# Substitutions in a minibinder against a Bacillales integron-associated protein

The target is an integron-associated effector binding protein domain-containing protein from Bacillales.

Target sequence: MAELKKIEYAQFGSRKIVGMMKMTSFQKAGEECWGSAIKEGVFDKIQQEVGKWICKDIDDYFGLGHMSKFEGKDNFQYIIGKYVELDAPVPENMYAADIPAGTVAKIWIEADYLNDIIDSAYLICSEAIEKTGYKIDFGNFYWCDVYTYDRYCTPLEKGQKIILDYLLPVIKDE

Starting binder sequence: GFEEVEKLIREIFPDNPEKAELVIKLLRINGKKFKSEEELYKFVSMLGLEFDIPYDDVKKIMEILLGQ

All structures and binding effects described here are computed and would need testing at the bench.

1. L47W+L49V changes two leucines in binder helix 3. L47 rests against target Y122, while L49 lies among target F26, F70, D74 and F76. The pair is predicted to weaken binding, so the starting design remains the parent, the one that new substitutions are made on and judged against. The model cannot place this variant reliably on the target. Tryptophan may crowd target Y122, or the shorter, branched valine may suit the helix poorly, but their effects cannot be separated.

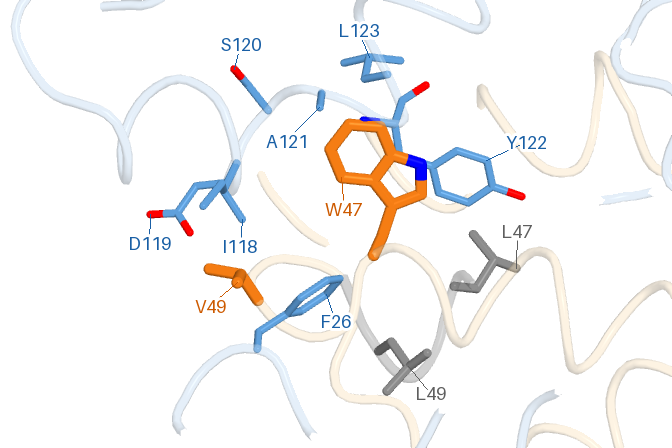
L47W+L49V is laid onto the parent's pose near target F26, Y122 and L123, with old side chains in gray, new ones in orange and target residues in blue. The close-ups each come from a single predicted structure, whose polar contacts are dashed; the discussion ignores those that don't recur across predictions.

2. I53M alters a binder loop residue that has no lasting contact with the target. The design scores level with the parent and is not kept. Methionine does not engage the target either, and one hydrophobic side chain probably just stands in for another.

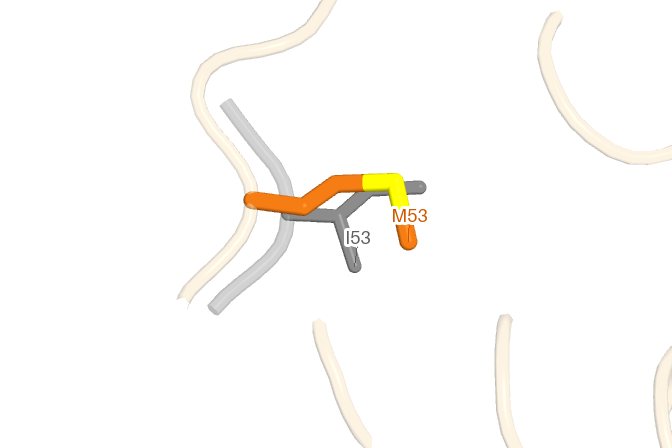
I53M is shown in its binder loop, with no target residue near enough to draw.

3. I53K puts a positive charge in place of the same isoleucine, away from the target surface. By the model, this design is less likely to bind, and no dependable bound structure emerges. Target contacts do not explain the result. Since methionine is tolerated here, the binder may need a hydrophobic residue at this position to support its own fold.

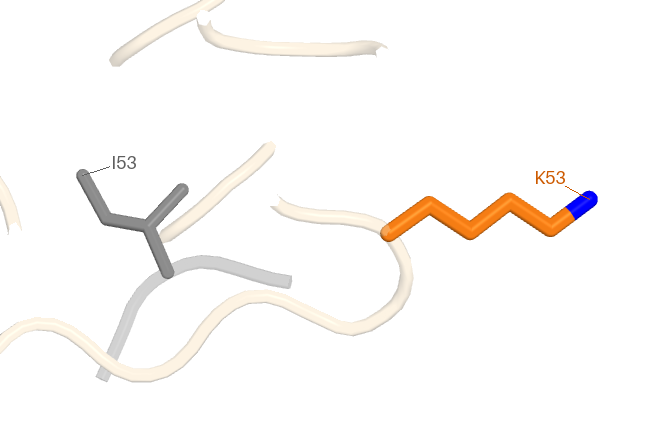
I53K is overlaid on the parent's pose, with no target residue in drawing range.

4. E50Q removes a negative charge from binder helix 3, where E50 lies against target D119 and Y122 and hydrogen bonds to the backbone of S120. Predicted binding is essentially unchanged, and the parent keeps E50. The glutamine still touches target Y122 and now bonds to the backbone of I118 and D119. The two polar arrangements appear to be worth about the same.

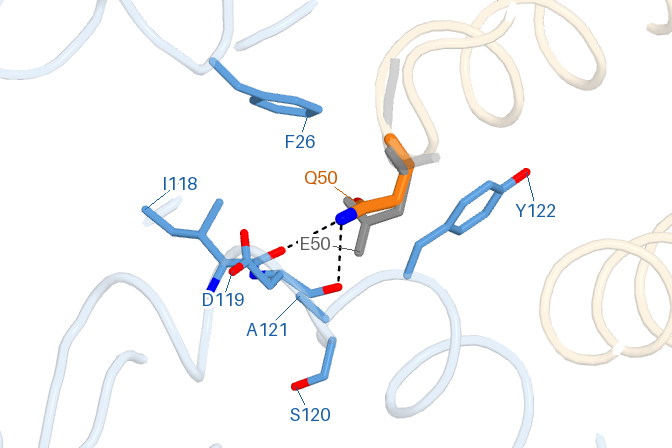
E50Q appears beside target I118, D119, S120 and Y122.

5. L26E+E39Y changes two binder helices. L26, in helix 2, sits against target Y122 and L123, while E39, in helix 3, touches target F138 and G139 and lies near the similarly charged D137. The design comes out behind in the prediction, with its position on the target uncertain. Forcing a carboxylate into the leucine's hydrophobic contact is a plausible cause, although the tyrosine could also contribute.

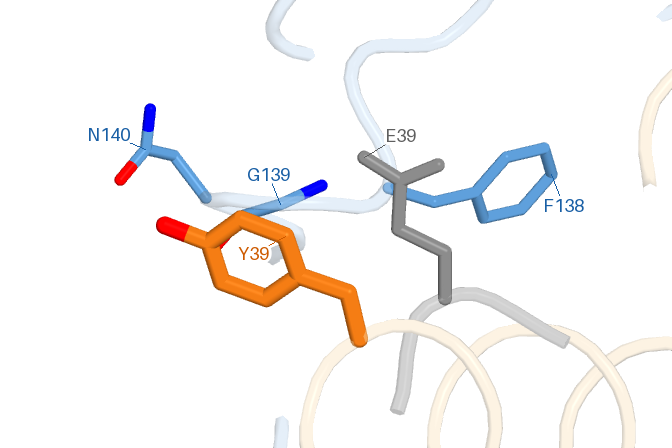
The E39Y substitution is shown with target F138, G139 and N140.

6. N30E replaces an asparagine in binder helix 2 that hydrogen bonds to target S126 and leans on F138. The substitution is expected to hurt. The model offers no trustworthy complex from which to read new contacts, but a longer, charged side chain may fit poorly beside the aromatic ring and could be repelled by nearby target E127.

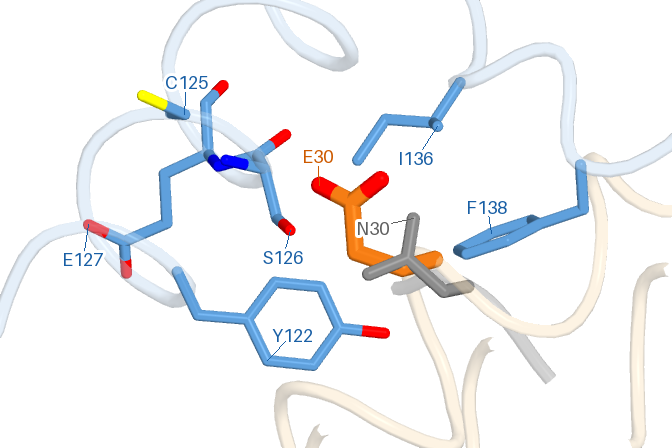
N30E is superimposed on the parent's pose among target S126, E127 and F138.

7. L22K exchanges a leucine in binder helix 2 that contacts target L123. It is predicted to strengthen binding, and this design becomes the parent. The lysine keeps that contact, presumably through its hydrocarbon stem. No new interaction accounts for the gain, though a charged tip may suit a partly exposed site on an acidic stretch of the target.

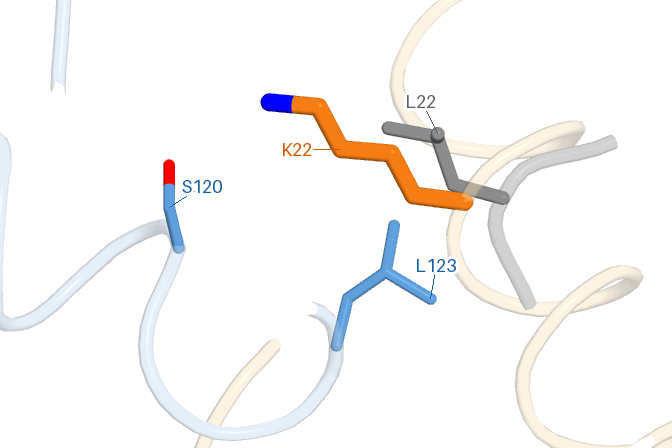
L22K is shown next to target S120 and L123.

8. K33Q changes a binder loop lysine that forms a salt bridge with target D173 in the starting design but, in the current parent, only grazes target K135. The prediction is about even, so K33 stays. Glutamine settles more closely against target K135, and binder E39 and D52 are no longer near the like charges of target D137 and D74, respectively. Easing these repulsions seems to count for little here.

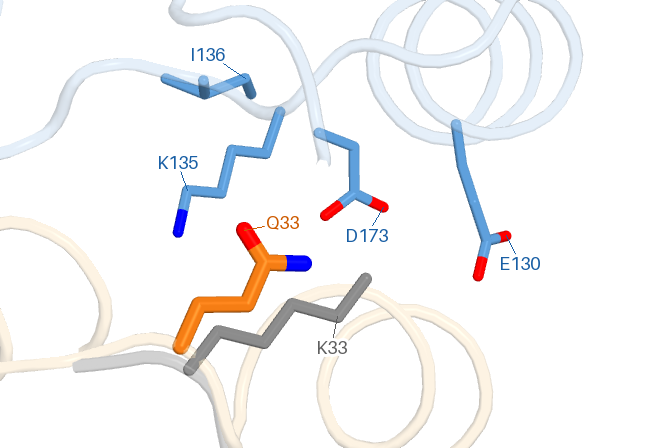
K33Q is drawn with target E130, K135, I136 and D173.

9. K33N+K42F replaces two binder lysines. K33 brushes target K135, and K42, in helix 3, lies against target F70 and F138 while hydrogen bonding to the backbone of F138 and G139. The design scores about the same as the parent and is set aside. N33 contacts target K135, while F42 meets target K69, F70 and F141 without the lysine's hydrogen bonds. The same acidic pairs separate as in design 8, and binder Y55 leaves target G72. The new aromatic packing may simply offset what is lost.

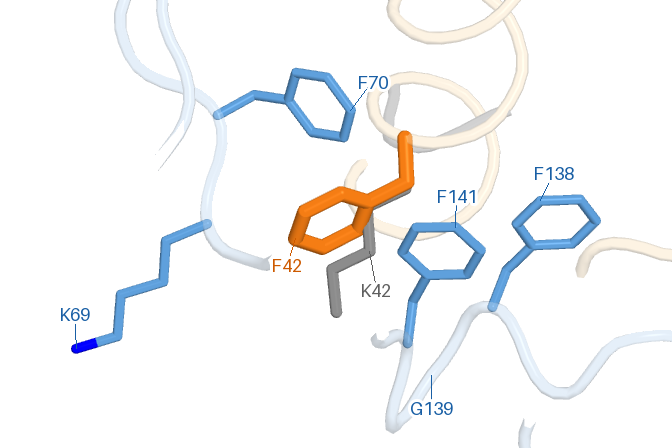
The K42F substitution is shown among target K69, F70, F138 and F141.

10. K33N+K42S again replaces the binder lysine near target K135 and the one that reaches target F70, F138 and G139. This design comes out ahead in the prediction, and both substitutions pass into the parent. N33 only skims target K135, and S42 makes faint contact with target F70, F138 and F141, so direct contacts do not explain the gain. Design 9 differs only at position 42, which suggests that a small polar residue suits this site better than a bulky ring. Whether N33 adds anything is unresolved.

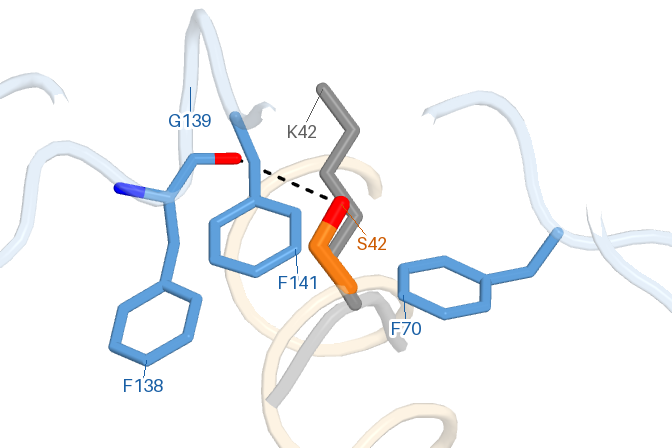
The K42S substitution is shown with target F70, F138, G139 and F141.

11. F43Y adds a hydroxyl to a ring in binder helix 3. F43 rests on target F138, and its backbone hydrogen bonds to target Y122. The design scores below the parent. Y43 touches both target rings, but the backbone bond is gone. Binder M46 also loses target W143 and binder Y55 loses G72, while binder L49 gains target N75 and binder E39 is no longer near D137. The larger, more polar ring may nudge the helix out of its seat.

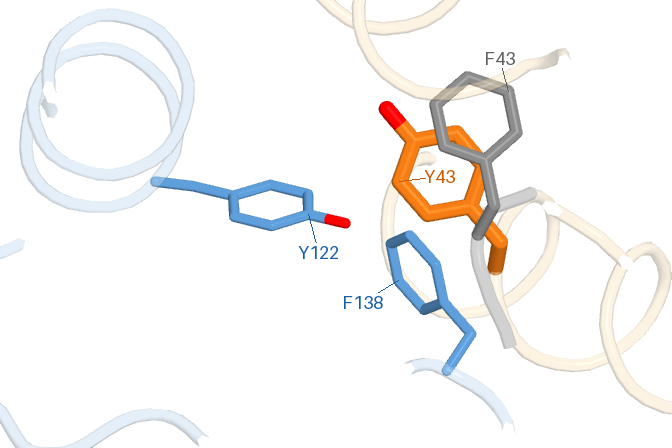
F43Y is shown beside target Y122 and F138.

12. S42Q+F43I changes neighbors in binder helix 3. S42 scarcely reaches target F70, F138 and F141, while F43 contacts target F138 and bonds through its backbone to Y122. The pair is predicted to strengthen binding greatly and is carried forward. Q42 lies along target K69 and F70 and hydrogen bonds to the F70 backbone. I43 preserves the phenylalanine's interactions with less bulk, and binder E39 is no longer close to target D137. Glutamine's reach and a better fit for isoleucine could both matter, since neither is tested alone.

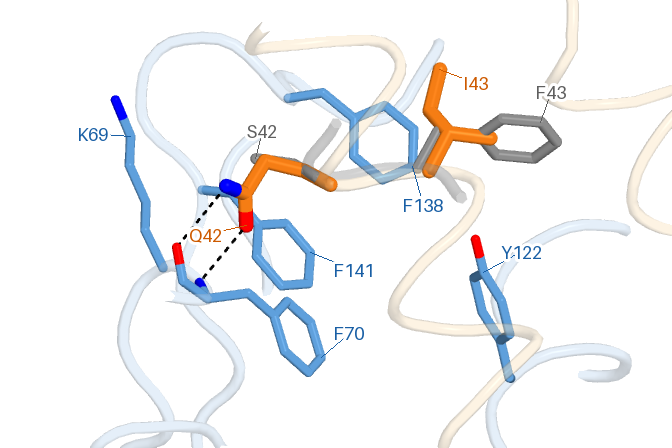
S42Q+F43I is drawn with target K69, F70, Y122 and F138.

13. S45A+L47I alters binder helix 3 where S45 meets target F70 and L47 meets target Y122. The model finds binding about equally likely, and the parent stands. Each new residue keeps the same partner, and binder N33 gains a hydrogen bond to the backbone of target I136. These modest changes in shape seem to preserve the packing without improving it.

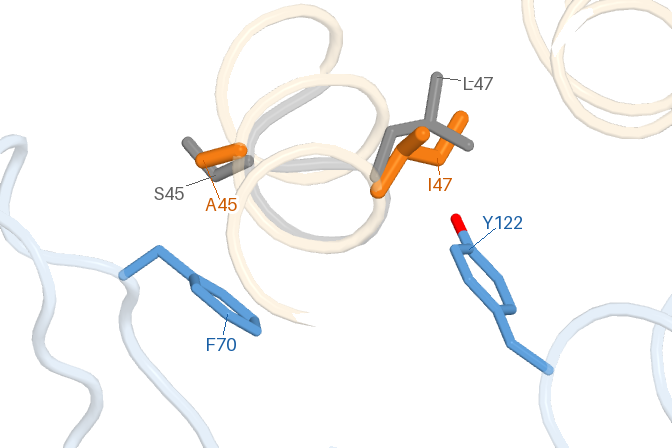
S45A+L47I is shown against target F70 and Y122.

14. L49S puts a small polar residue in place of the binder leucine that contacts target F70, D74 and F76. It is expected neither to help nor to hurt, and L49 is retained. Serine touches target F26 instead, and binder D52 comes near the like charge of target D74. The contacts do not explain why this costs so little; perhaps the rest of helix 3 holds well enough without the leucine.

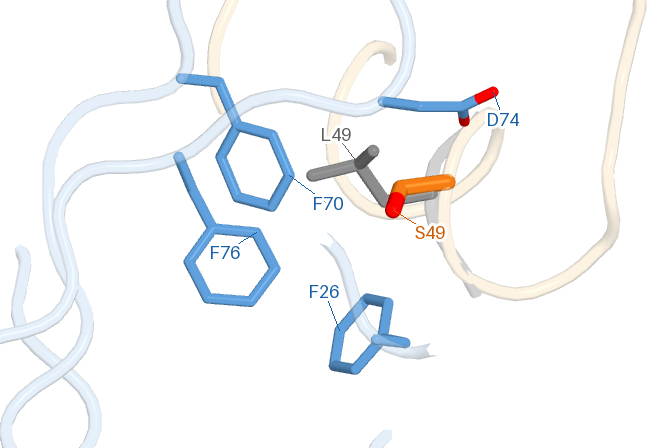
L49S appears among target F26, F70, D74 and F76.

15. E50K reverses the charge of a binder residue that, in this parent, lies against target F26 and Y122. By the model, the design is more likely to bind, and it becomes the parent. K50 keeps target F26 and hydrogen bonds to the backbone of target I118. Further along the helix, binder Y41 trades contact with target F70 for a hydrogen bond to E71, and binder S45 meets target E71 and bonds to the G72 backbone. Binder I43 loses its backbone bond to target Y122, and binder M46 loses target M67. Glutamine makes no difference in design 4, albeit on an earlier parent, so the benefit may come from a positive charge near target D119 or from the resettled helix.

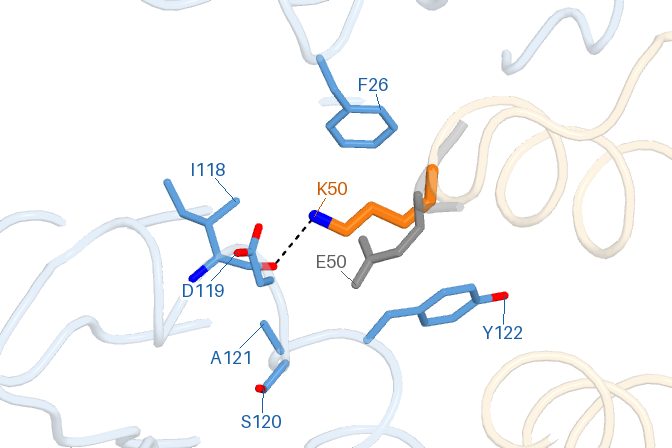
E50K is shown with target F26, I118, D119 and Y122.

16. N30L swaps the binder asparagine that bonds to target S126 and touches F138 for a nonpolar residue of similar size. The design falls behind the parent in the prediction. Leucine touches both partners but cannot form the hydrogen bond. Binder Q42 shifts from target K69 and the F70 backbone to F141 and the F138 backbone, binder Y41 loses its bond to target E71, and binder E39 gains one to the backbone of target G139. Losing a polar anchor on helix 2 may thus disturb helix 3 as well.

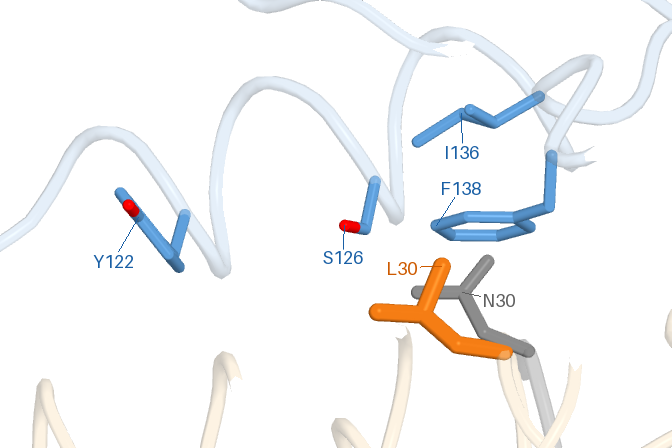
N30L is drawn among target Y122, S126, I136 and F138.

17. N30W places a large ring at the same binder site, where asparagine engages target S126 and F138. It is predicted to weaken binding, and N30 stays. Tryptophan contacts target Y122 and F138 and still hydrogen bonds to S126, so that bond alone is apparently not enough. Binder E39 and Q42 gain the same contacts as in design 16, Q42 again leaves target K69, and binder Y41 loses its bonds to target E71 and the G72 backbone. The added bulk probably shifts the binder on the target.

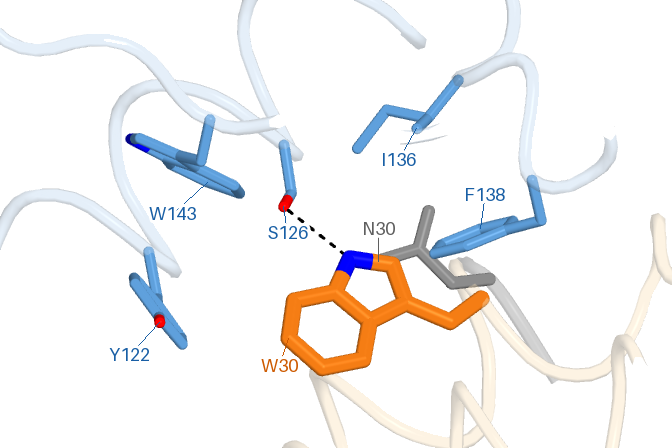
N30W is shown with target Y122, S126, F138 and W143.

Design 15 is the best overall and is predicted to bind far better than the starting design. It differs from the start by L22K+K33N+K42Q+F43I+E50K, and its interface is modelled with confidence.

Final binder sequence: GFEEVEKLIREIFPDNPEKAEKVIKLLRINGKNFKSEEELYQIVSMLGLKFDIPYDDVKKIMEILLGQ

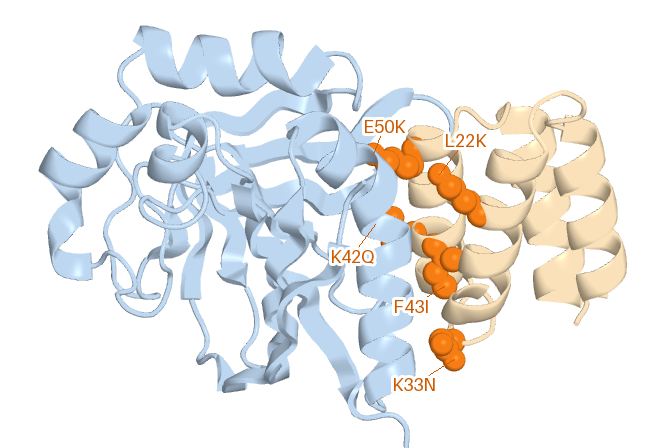
The whole final complex is shown with the target in pale blue, the binder in pale orange and the side chains that differ from the start as orange spheres.

The predictions favor a binder that presents two helices with a hydrophobic center and polar edges. At the center, binder L26 and L47 cover target Y122, I43 meets target F138, and M46 reaches target F70, Y122, F141 and W143. Along helix 2, binder K22 and K25 lie on target L123, K25 forms a salt bridge with target E127, and I29 rests on the same target helix. Binder K25, I29 and M46 are never varied, so their roles are inferred from the structure alone.

Around this center, the predictions favor lysine at binder positions 22 and 50 and a compact, neutral hydrogen bonding residue at 30, where asparagine scores above glutamate, leucine and tryptophan. Glutamine at 42 together with isoleucine at 43 gives the largest predicted gain, and binder Y41, Q42 and S45 form hydrogen bonds along target F70 to G72. Binder positions 33, 45 and 49 appear more forgiving. The predictions argue against tyrosine at 43 and against lysine at 53, which seems to need a hydrophobic side chain despite lying off the interface. They also disfavor L47W+L49V and L26E+E39Y, each judged only as a pair.